# Nanobody substitutions against a DUF5615 domain-containing protein

Target, a DUF5615 domain-containing protein: MELILDECIAESTRLVLKEAGFKIVNVEDILNSGIEDEKIFEYSANQKIPIITHDRGFGILYHFSKIKPPTIIILQVLSPHPEATNKLLIKFLTHFDLDKPQNYDKLIIISKTNIRIRSK

Starting nanobody, numbered sequentially and not by an antibody scheme: QVQLQESGGGLVQAGGSLRLSCAASEHTSSIVAMGWFRQAPGKEREFVAAILRIFGLIYYADSVKGRFTISRDNAKRTQYLQMSSLKPEDTAVYYCAAWRGLSGSYGPEKVDYWGQGTQVTVSS

Computed backbone of the complex, before any changes:
Amino acid sequence: MELILDECIAESTRLVLKEAGFKIVNVEDILNSGIEDEKIFEYSANQKIPIITHDRGFGILYHFSKIKPPTIIILQVLSPHPEATNKLLIKFLTHFDLDKPQNYDKLIIISKTNIRIRSK
Amino acid sequence: QVQLQESGGGLVQAGGSLRLSCAASEHTSSIVAMGWFRQAPGKEREFVAAILRIFGLIYYADSVKGRFTISRDNAKRTQYLQMSSLKPEDTAVYYCAAWRGLSGSYGPEKVDYWGQGTQVTVSS
Repeated sequence: MELILDECIAESTRLVLKEAGFKIVNVEDILNSGIEDEKIFEYSANQKIPIITHDRGFGILYHFSKIKPPTIIILQVLSPHPEATNKLLIKFLTHFDLDKPQNYDKLIIISKTNIRIRSK
Repeated sequence: QVQLQESGGGLVQAGGSLRLSCAASEHTSSIVAMGWFRQAPGKEREFVAAILRIFGLIYYADSVKGRFTISRDNAKRTQYLQMSSLKPEDTAVYYCAAWRGLSGSYGPEKVDYWGQGTQVTVSS
């Protein structure tokens, strides 16, 4: 299962996702110049590769873009300590199958205390 | 190639205890989780328990919570299912299972490696 990670995602988060068996897609290998969120969004939607990010701007793209959105996981870290968020993310992914077609187009918001799932 | 070998099945009276073991081959570095399923006659395989390598997270089916305990010994590449307060409804073939990636569900279709199964029979 492939995932696109925002460049601001913590290294510890990248490591736990790799240890969980995910393959991390390097966006810079796909896009040749400074990478705009809209370009990443479009690539993700076309390839059906979920995005994991801290950037709430992807929530705006999810709701207002005219194309069918990809699944986007927004990590809302209230502090610089990703450890609790990493555990919550892994717990979520053990119960949410990103490979099921009905799960290709969800907006998922993960905070320290809860997980919210929205559809367009 | 991963080979899983179960042991510890048998006949036990209701209310009794039994400990299942599952040993994995030396090629386990890609395994992210190990666990157990069970299959009663005429029924589909159902999830029992799993233990993840990451964070040591443990999950149980509701029907076994508080009665069964999954654990692992990394040095021996072995996982254990301690079954207590056994009921006749626990009678099944118990299968060791391993995953190479997170499944997002506990259905048997996502399991990458299966053991041969060990019979557990709980008499009333």

All structures and binding effects described here are computed predictions, and none is an experimental measurement.

## CDR3 beside target residues 94 to 97

The first candidate, K110N, is disfavored by the calculation relative to the starting design. Binder Lys110 in CDR3 forms a salt bridge with target Asp97, whereas asparagine hardly reaches that residue. The shorter, neutral side chain gives up the charge pairing, which probably explains the loss. The starting design remains the current lead.

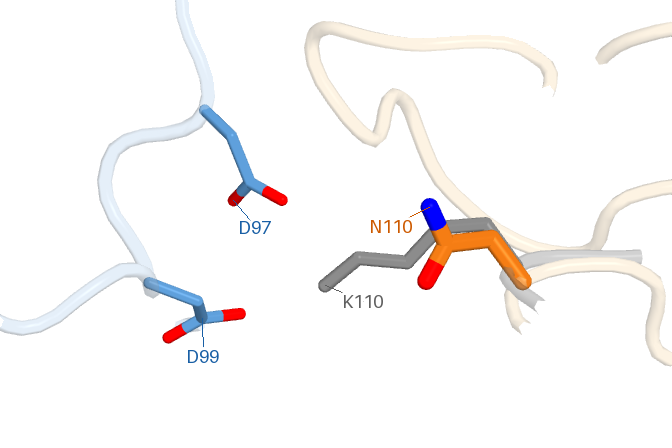
K110N near target Asp97 and Asp99, with the old side chain in gray, the new one in orange and target residues in blue. Dashes in these pictures mark polar contacts in a single prediction; the text follows the consensus of the predictions, so the two can differ.

S105P is predicted to be tolerated, with no real gain. Binder Ser105 only grazes target Thr94, and proline does the same. Nearby, binder Leu102 loses its contact with target Leu93, apparently at little cost. The loop seems able to accept a more rigid residue here, but the substitution is not kept.

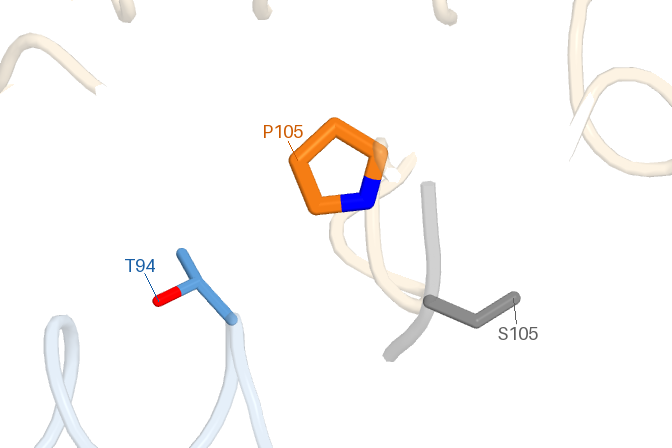
S105P beside target Thr94, with the old binder superimposed on the new pose.

Y106R leaves predicted binding about where it was. The ring of binder Tyr106 rests against target His95, and arginine replaces that packing with a hydrogen bond to the same residue. One interaction may roughly compensate for the other. The current lead retains tyrosine.

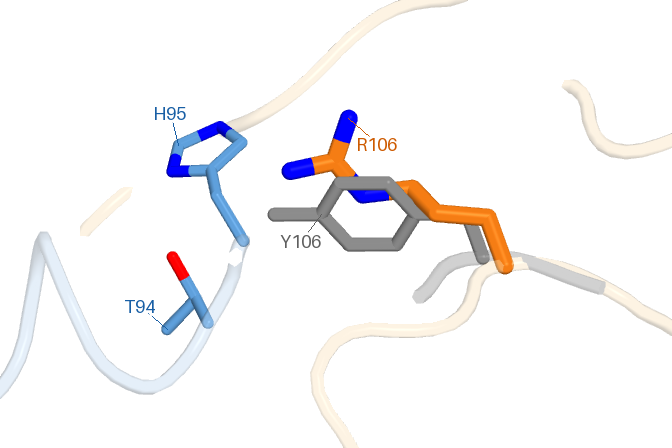
Y106R with target Thr94 and His95.

## CDR2 and CDR3 against the target helices

F55Q is predicted to be severely damaging. Binder Phe55 in CDR2 lies against target Asn86, Lys87 and Ile90, along one helix. With glutamine, the calculation cannot place the nanobody reliably, so there are no new contacts to interpret. A flexible polar amide is probably a poor substitute for a broad ring covering this surface, and the candidate is dropped.

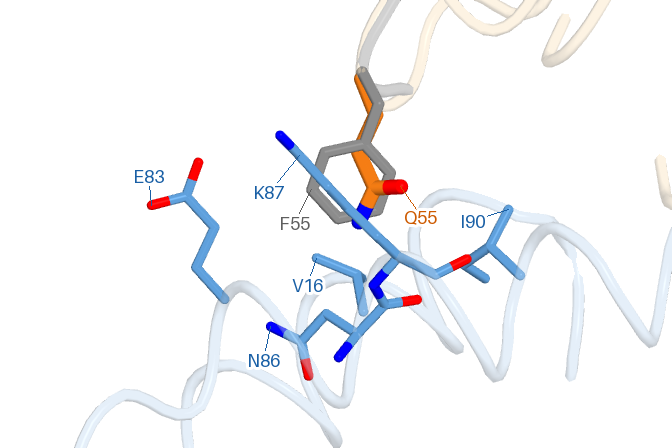
F55Q among target Val16, Asn86, Lys87 and Ile90.

The pair L57W and L102S is strongly disfavored by the calculation. In the current lead, binder Leu57 contacts target Lys91. Binder Leu102 sits among target Ala20, Phe22, Ile90, Leu93 and Thr94, and also makes a backbone hydrogen bond with Ala20. The candidate has no dependable binding geometry. Serine would remove much of the nonpolar packing and tryptophan adds bulk, but their effects cannot be separated. Neither is kept.

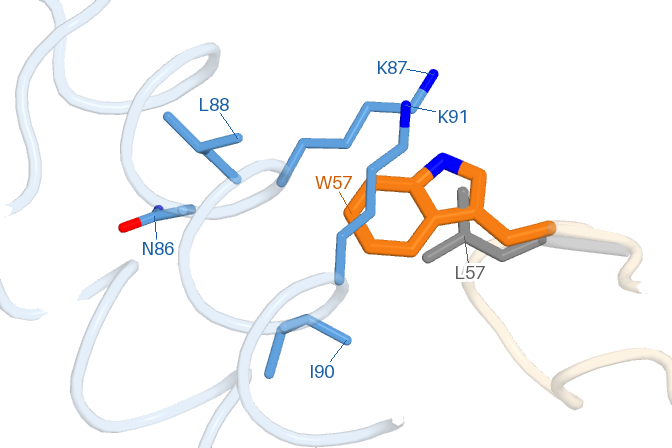
L57W near target Lys87, Ile90 and Lys91, with the candidate superimposed on the earlier pose.

Combining L52Y with L102R is predicted to impair binding greatly. Binder Leu52 has only marginal contact with target Ile90 and Thr94, so tyrosine might crowd that spot. Arginine at binder position 102 would bring a charge into the largely nonpolar patch that leucine occupies. Either could be responsible, and no trustworthy complex emerges to distinguish them. Both leucines stay.

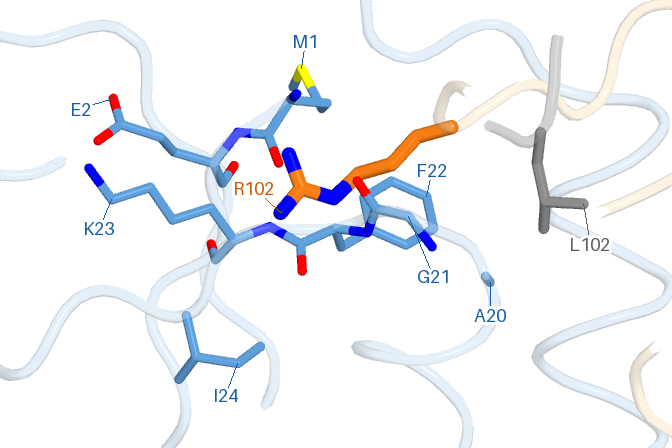
L102R near target Ala20, Gly21 and Phe22, with the candidate overlaid on the earlier pose.

The candidate carrying I54R and Y106N is far inferior by the score and is set aside. It replaces binder Ile54, which lies against target Glu19 and Ala20, together with the ring that covers target His95. Its placement on the target is uncertain. Arginine was tolerated at binder position 106, but that does not establish that the shorter asparagine would be, so the loss cannot be assigned to I54R alone.

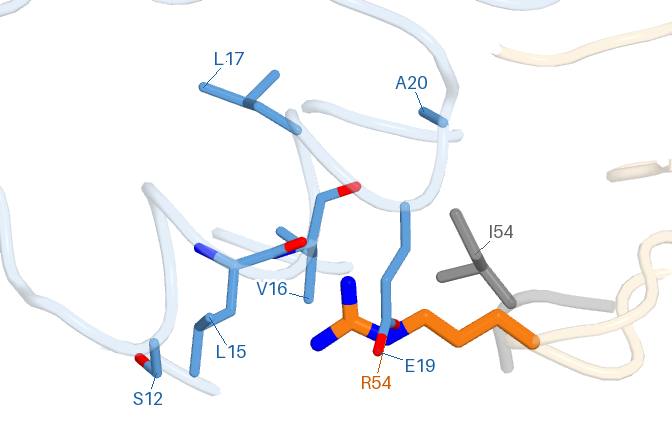
I54R near target Val16, Glu19 and Ala20, with the candidate placed on the earlier pose.

Together, L102M and G104D are predicted to be highly damaging. Methionine keeps binder position 102 nonpolar but lacks leucine's branched shape. Binder Gly104 skims the target from Leu93 to Asp97, where an aspartate would add both bulk and a negative charge near target Asp97. These explanations are tentative, since the candidate settles into no reliable pose. The current lead is unchanged.

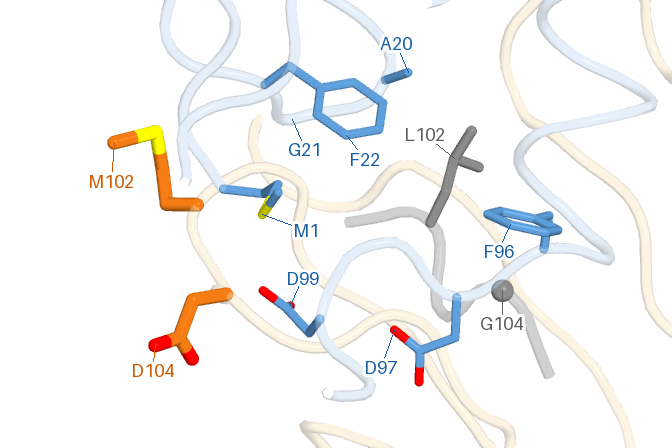
L102M and G104D near target Ala20, Phe22, Phe96 and Asp97, with the candidate overlaid on the earlier pose.

## Contacts with target Glu19, Ala20 and Asp97

The calculation is essentially indifferent to I54V. Valine at binder position 54 preserves the contacts with target Glu19 and Ala20 and adds one with Ile90. Meanwhile, binder Leu102 loses target Ile90, and binder Tyr106 gains target Thr94. A slightly smaller branched side chain appears to redistribute the packing without improving it, and isoleucine stays.

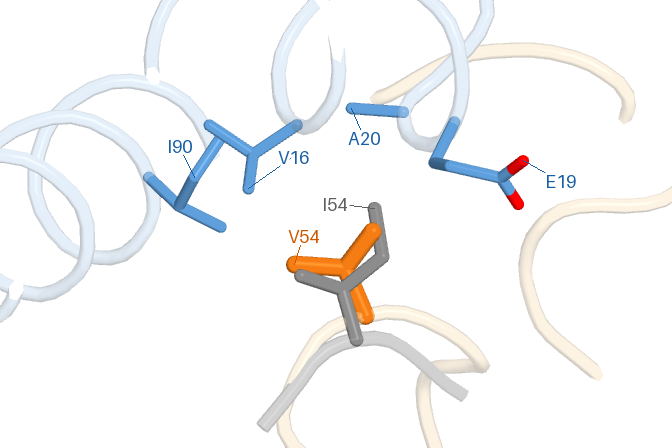
I54V with target Val16, Glu19, Ala20 and Ile90.

K110R is predicted to be tolerated, finishing level with the current lead. Arginine maintains the salt bridge to target Asp97, and binder Gly104 gains a backbone hydrogen bond with target Leu93. Taken with K110N, this suggests that a long, positively charged side chain matters more than its exact shape. Lysine is retained.

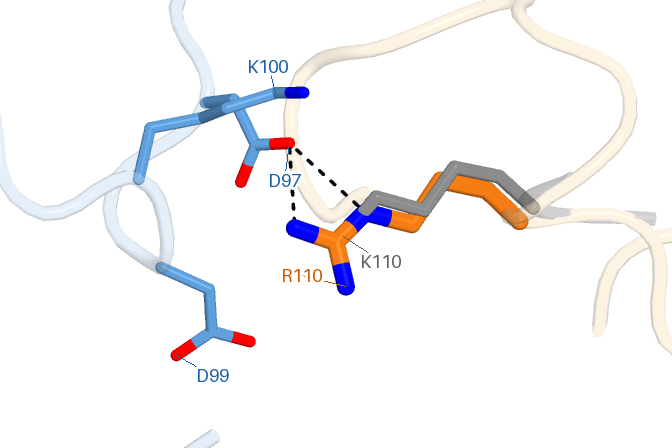
K110R near target Asp97, Asp99 and Lys100.

I54G with R100S is heavily disfavored by the calculation. Glycine removes the binder side chain that meets target Glu19 and Ala20, and may also loosen CDR2. Binder Arg100 only brushes target Ala20 and Gly21, although it could help shape CDR3. The complex cannot be modelled with confidence, so neither change can be singled out, and both are discarded.

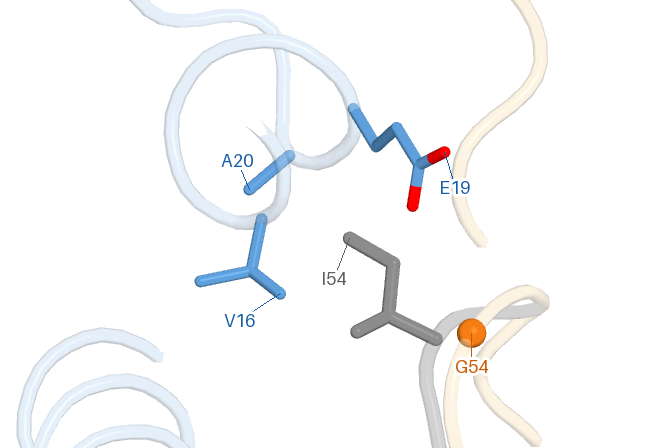
I54G beside target Val16, Glu19 and Ala20, with the candidate superimposed on the earlier pose.

## CDR2 at target Asn86, Lys87 and Ile90

F55M is predicted to impair binding severely and is not adopted. The packing of binder Phe55 against target Asn86, Lys87 and Ile90 gives way to an uncertain pose. Because nonpolar methionine and polar glutamine both fare badly, hydrophobicity alone seems insufficient here. The flat, rigid shape of the ring may be what counts.

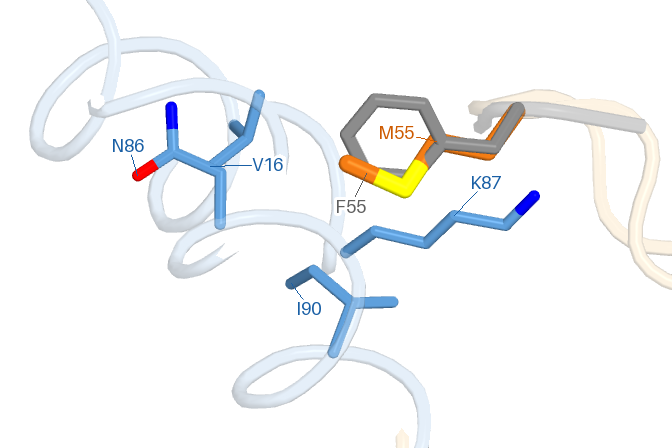
F55M among target Val16, Asn86, Lys87 and Ile90.

F55Y is predicted to improve binding. Tyrosine keeps the aromatic ring and lies against the same target residues, Asn86, Lys87 and Ile90. Its hydroxyl may suit the partly polar surroundings, but these unchanged contacts do not explain the gain. This candidate becomes the current lead, and Tyr55 is carried forward.

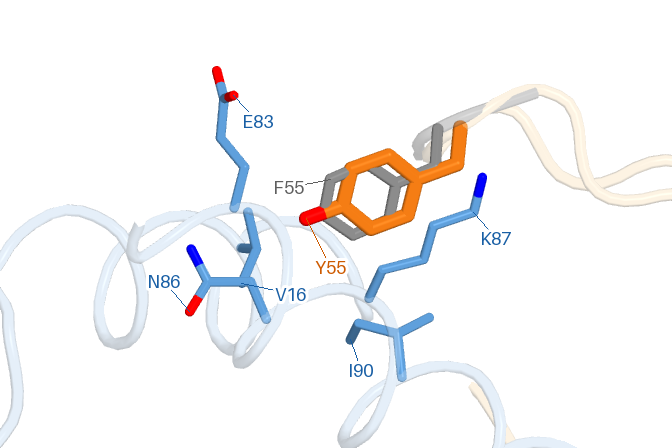
F55Y with target Glu83, Asn86, Lys87 and Ile90.

## CDR3 at the target loops, CDR2 around target Lys91

The combination of S103D and K110V is inferior by the score to the current lead. Valine at binder position 110 loses the salt bridge to target Asp97 and finds no lasting partner. The nanobody adopts a different pose, in which its residue 103 grazes target Arg118 instead of Asp97. Removing a positive charge and adding a negative one near an aspartate plausibly encourages that shift, though the individual effects are unknown. Neither substitution is kept.

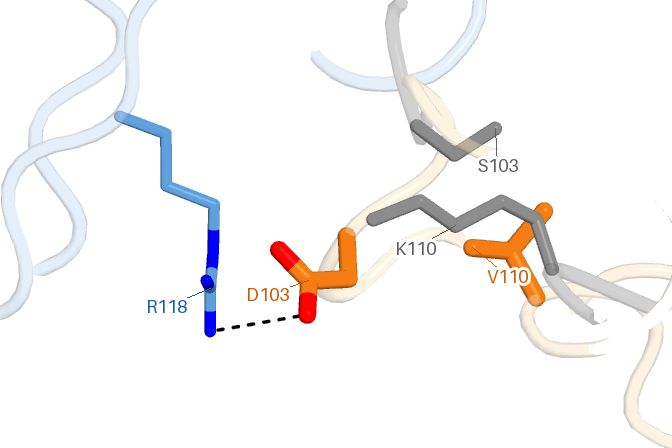
S103D and K110V with target Arg118, with the old binder superimposed on the new pose.

L57W paired with G104S is predicted to be damaging. Tryptophan extends the contact of binder position 57 from target Lys91 to Lys87 and Ile90 as well. Binder Gly104 has a backbone hydrogen bond with target Leu93 in the current lead, while serine instead presses against target His95, Phe96 and Asp97. Elsewhere, binder Ile54 trades target Glu19 and Ala20 for Val16, and binder Tyr55 loses target Asn86. The added bulk may displace more useful interactions than it creates. The pair is dropped.

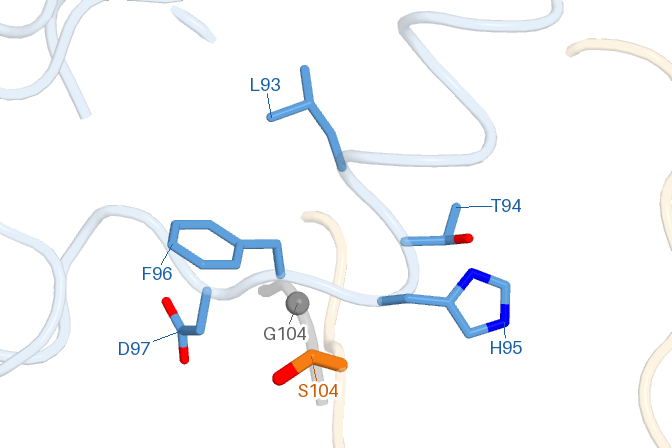
G104S along the target segment from Leu93 to Asp97.

G101I together with S105T is favored by the calculation. Binder Gly101 scarcely meets target Ala20 and Gly21, whereas isoleucine lies against target Met1, Gly21 and Phe22. Binder position 105 goes from marginal contact to a backbone hydrogen bond with target Thr94.

Neighboring contacts adjust as well. Binder Ser103 gains packing against target Phe22 and a hydrogen bond to the Phe96 backbone, and binder Ile54 reaches target Ile90. In exchange, binder Tyr59 loses its hydrogen bond to target Thr94, and binder Leu102 leaves target Phe22 and Leu93. New nonpolar coverage and a better seated loop probably outweigh those losses, but neither substitution is tested alone. Both enter the current lead.

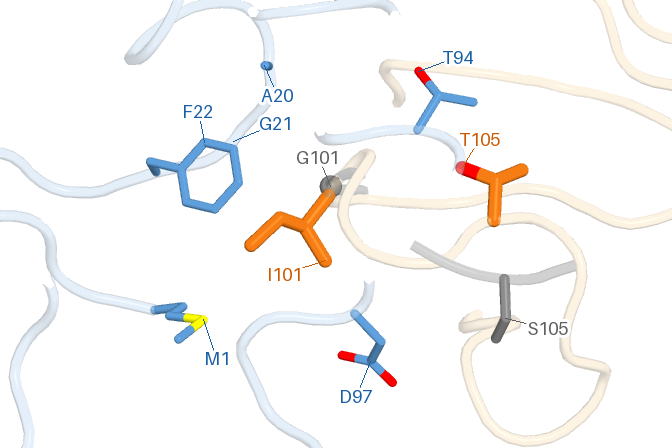
G101I and S105T with target Met1, Gly21, Phe22 and Thr94.

Y59F combined with S103T is predicted to be advantageous. Phenylalanine at binder position 59 keeps the contacts with target Thr94 and His95 and adds Lys91. The hydroxyl it removes had already lost its bond to target Thr94, so it may have become dispensable. Binder Thr103, like the serine before it, touches target Phe22 and hydrogen bonds to the backbone of Phe96 and Leu98.

Beyond the substituted sites, binder Tyr55 gains contact with target Val16 and a hydrogen bond to Asn86, while binder Gly104 adds a backbone hydrogen bond with target Thr94. The benefit may come from a closer fit of both loops, and it can be credited only to the pair. Both are carried forward.

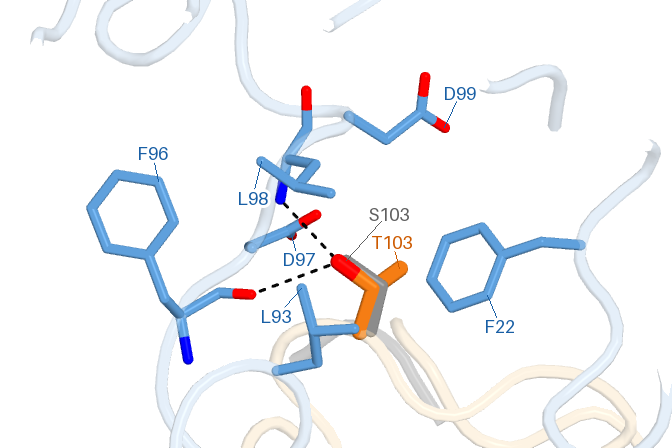
S103T with target Phe22, Phe96 and Leu98.

G104K is far inferior by the score to the current lead. Binder Gly104 makes backbone hydrogen bonds with target Leu93, Thr94 and Phe96, of which lysine preserves only the one to Leu93. Its side chain reaches target Asp97 but also comes near the like charge of target Lys100. Binder Thr105 loses a hydrogen bond to the target Thr94 backbone, and binder Lys110 loses its packing against target Asp97. Glycine probably permits a close approach of the backbones that lysine obstructs, and it is retained.

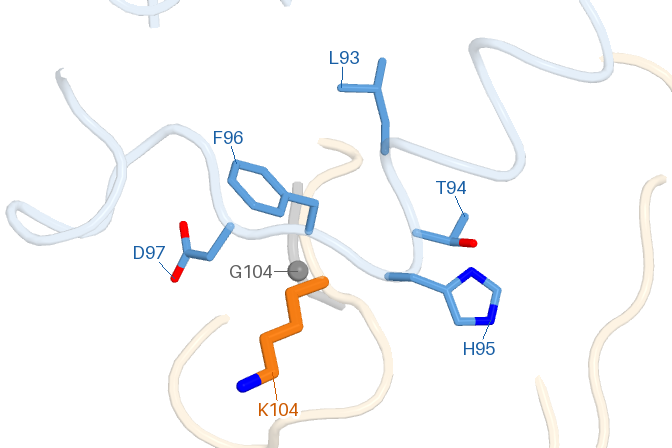
G104K beside target Leu93, Thr94, Phe96 and Asp97.

## The whole interface

The best design overall carries F55Y, Y59F, G101I, S103T and S105T. It is far superior to the starting nanobody by the score, and its interface is modelled with confidence.

Final sequence: QVQLQESGGGLVQAGGSLRLSCAASEHTSSIVAMGWFRQAPGKEREFVAAILRIYGLIFYADSVKGRFTISRDNAKRTQYLQMSSLKPEDTAVYYCAAWRILTGTYGPEKVDYWGQGTQVTVSS

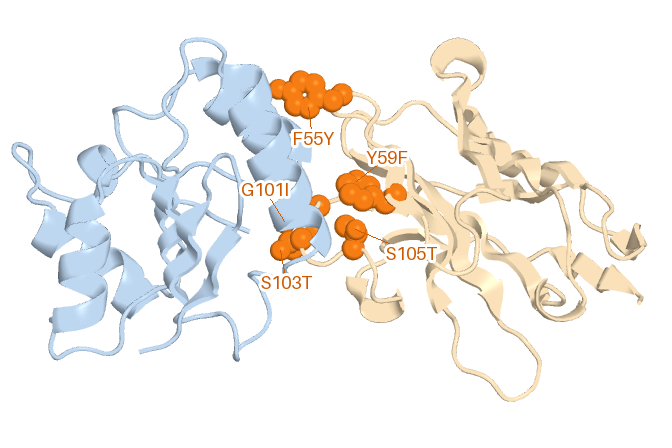
The final complex, with the target in pale blue, the binder in pale orange and side chains that differ from the start as orange spheres.

In CDR2, the predictions favor shaped, mostly nonpolar side chains against the target helices. Binder position 55 prefers an aromatic ring, with tyrosine the best of those tried, contacting target Val16, Glu83, Asn86 and Lys87. Binder position 54 suits a branched aliphatic residue beside target Glu19 and Ala20. Binder Leu57 and Phe59 together cover target Lys91, Thr94 and His95.

In CDR3, they favor binder Ile101 against target Met1 and Phe22, and binder Leu102 against target Ala20. Binder Thr103, Gly104 and Thr105 follow the target backbone between Leu93 and Leu98 through hydrogen bonds. Tyrosine or arginine at binder position 106 can engage target His95, and lysine or arginine at binder position 110 can pair with target Asp97.

The predictions argue against losing the ring at binder position 55, replacing the glycine at 104 or removing the positive charge at 110. Replacing binder Leu102, or putting glycine or arginine at binder position 54, also looks risky, although that evidence comes only from paired substitutions.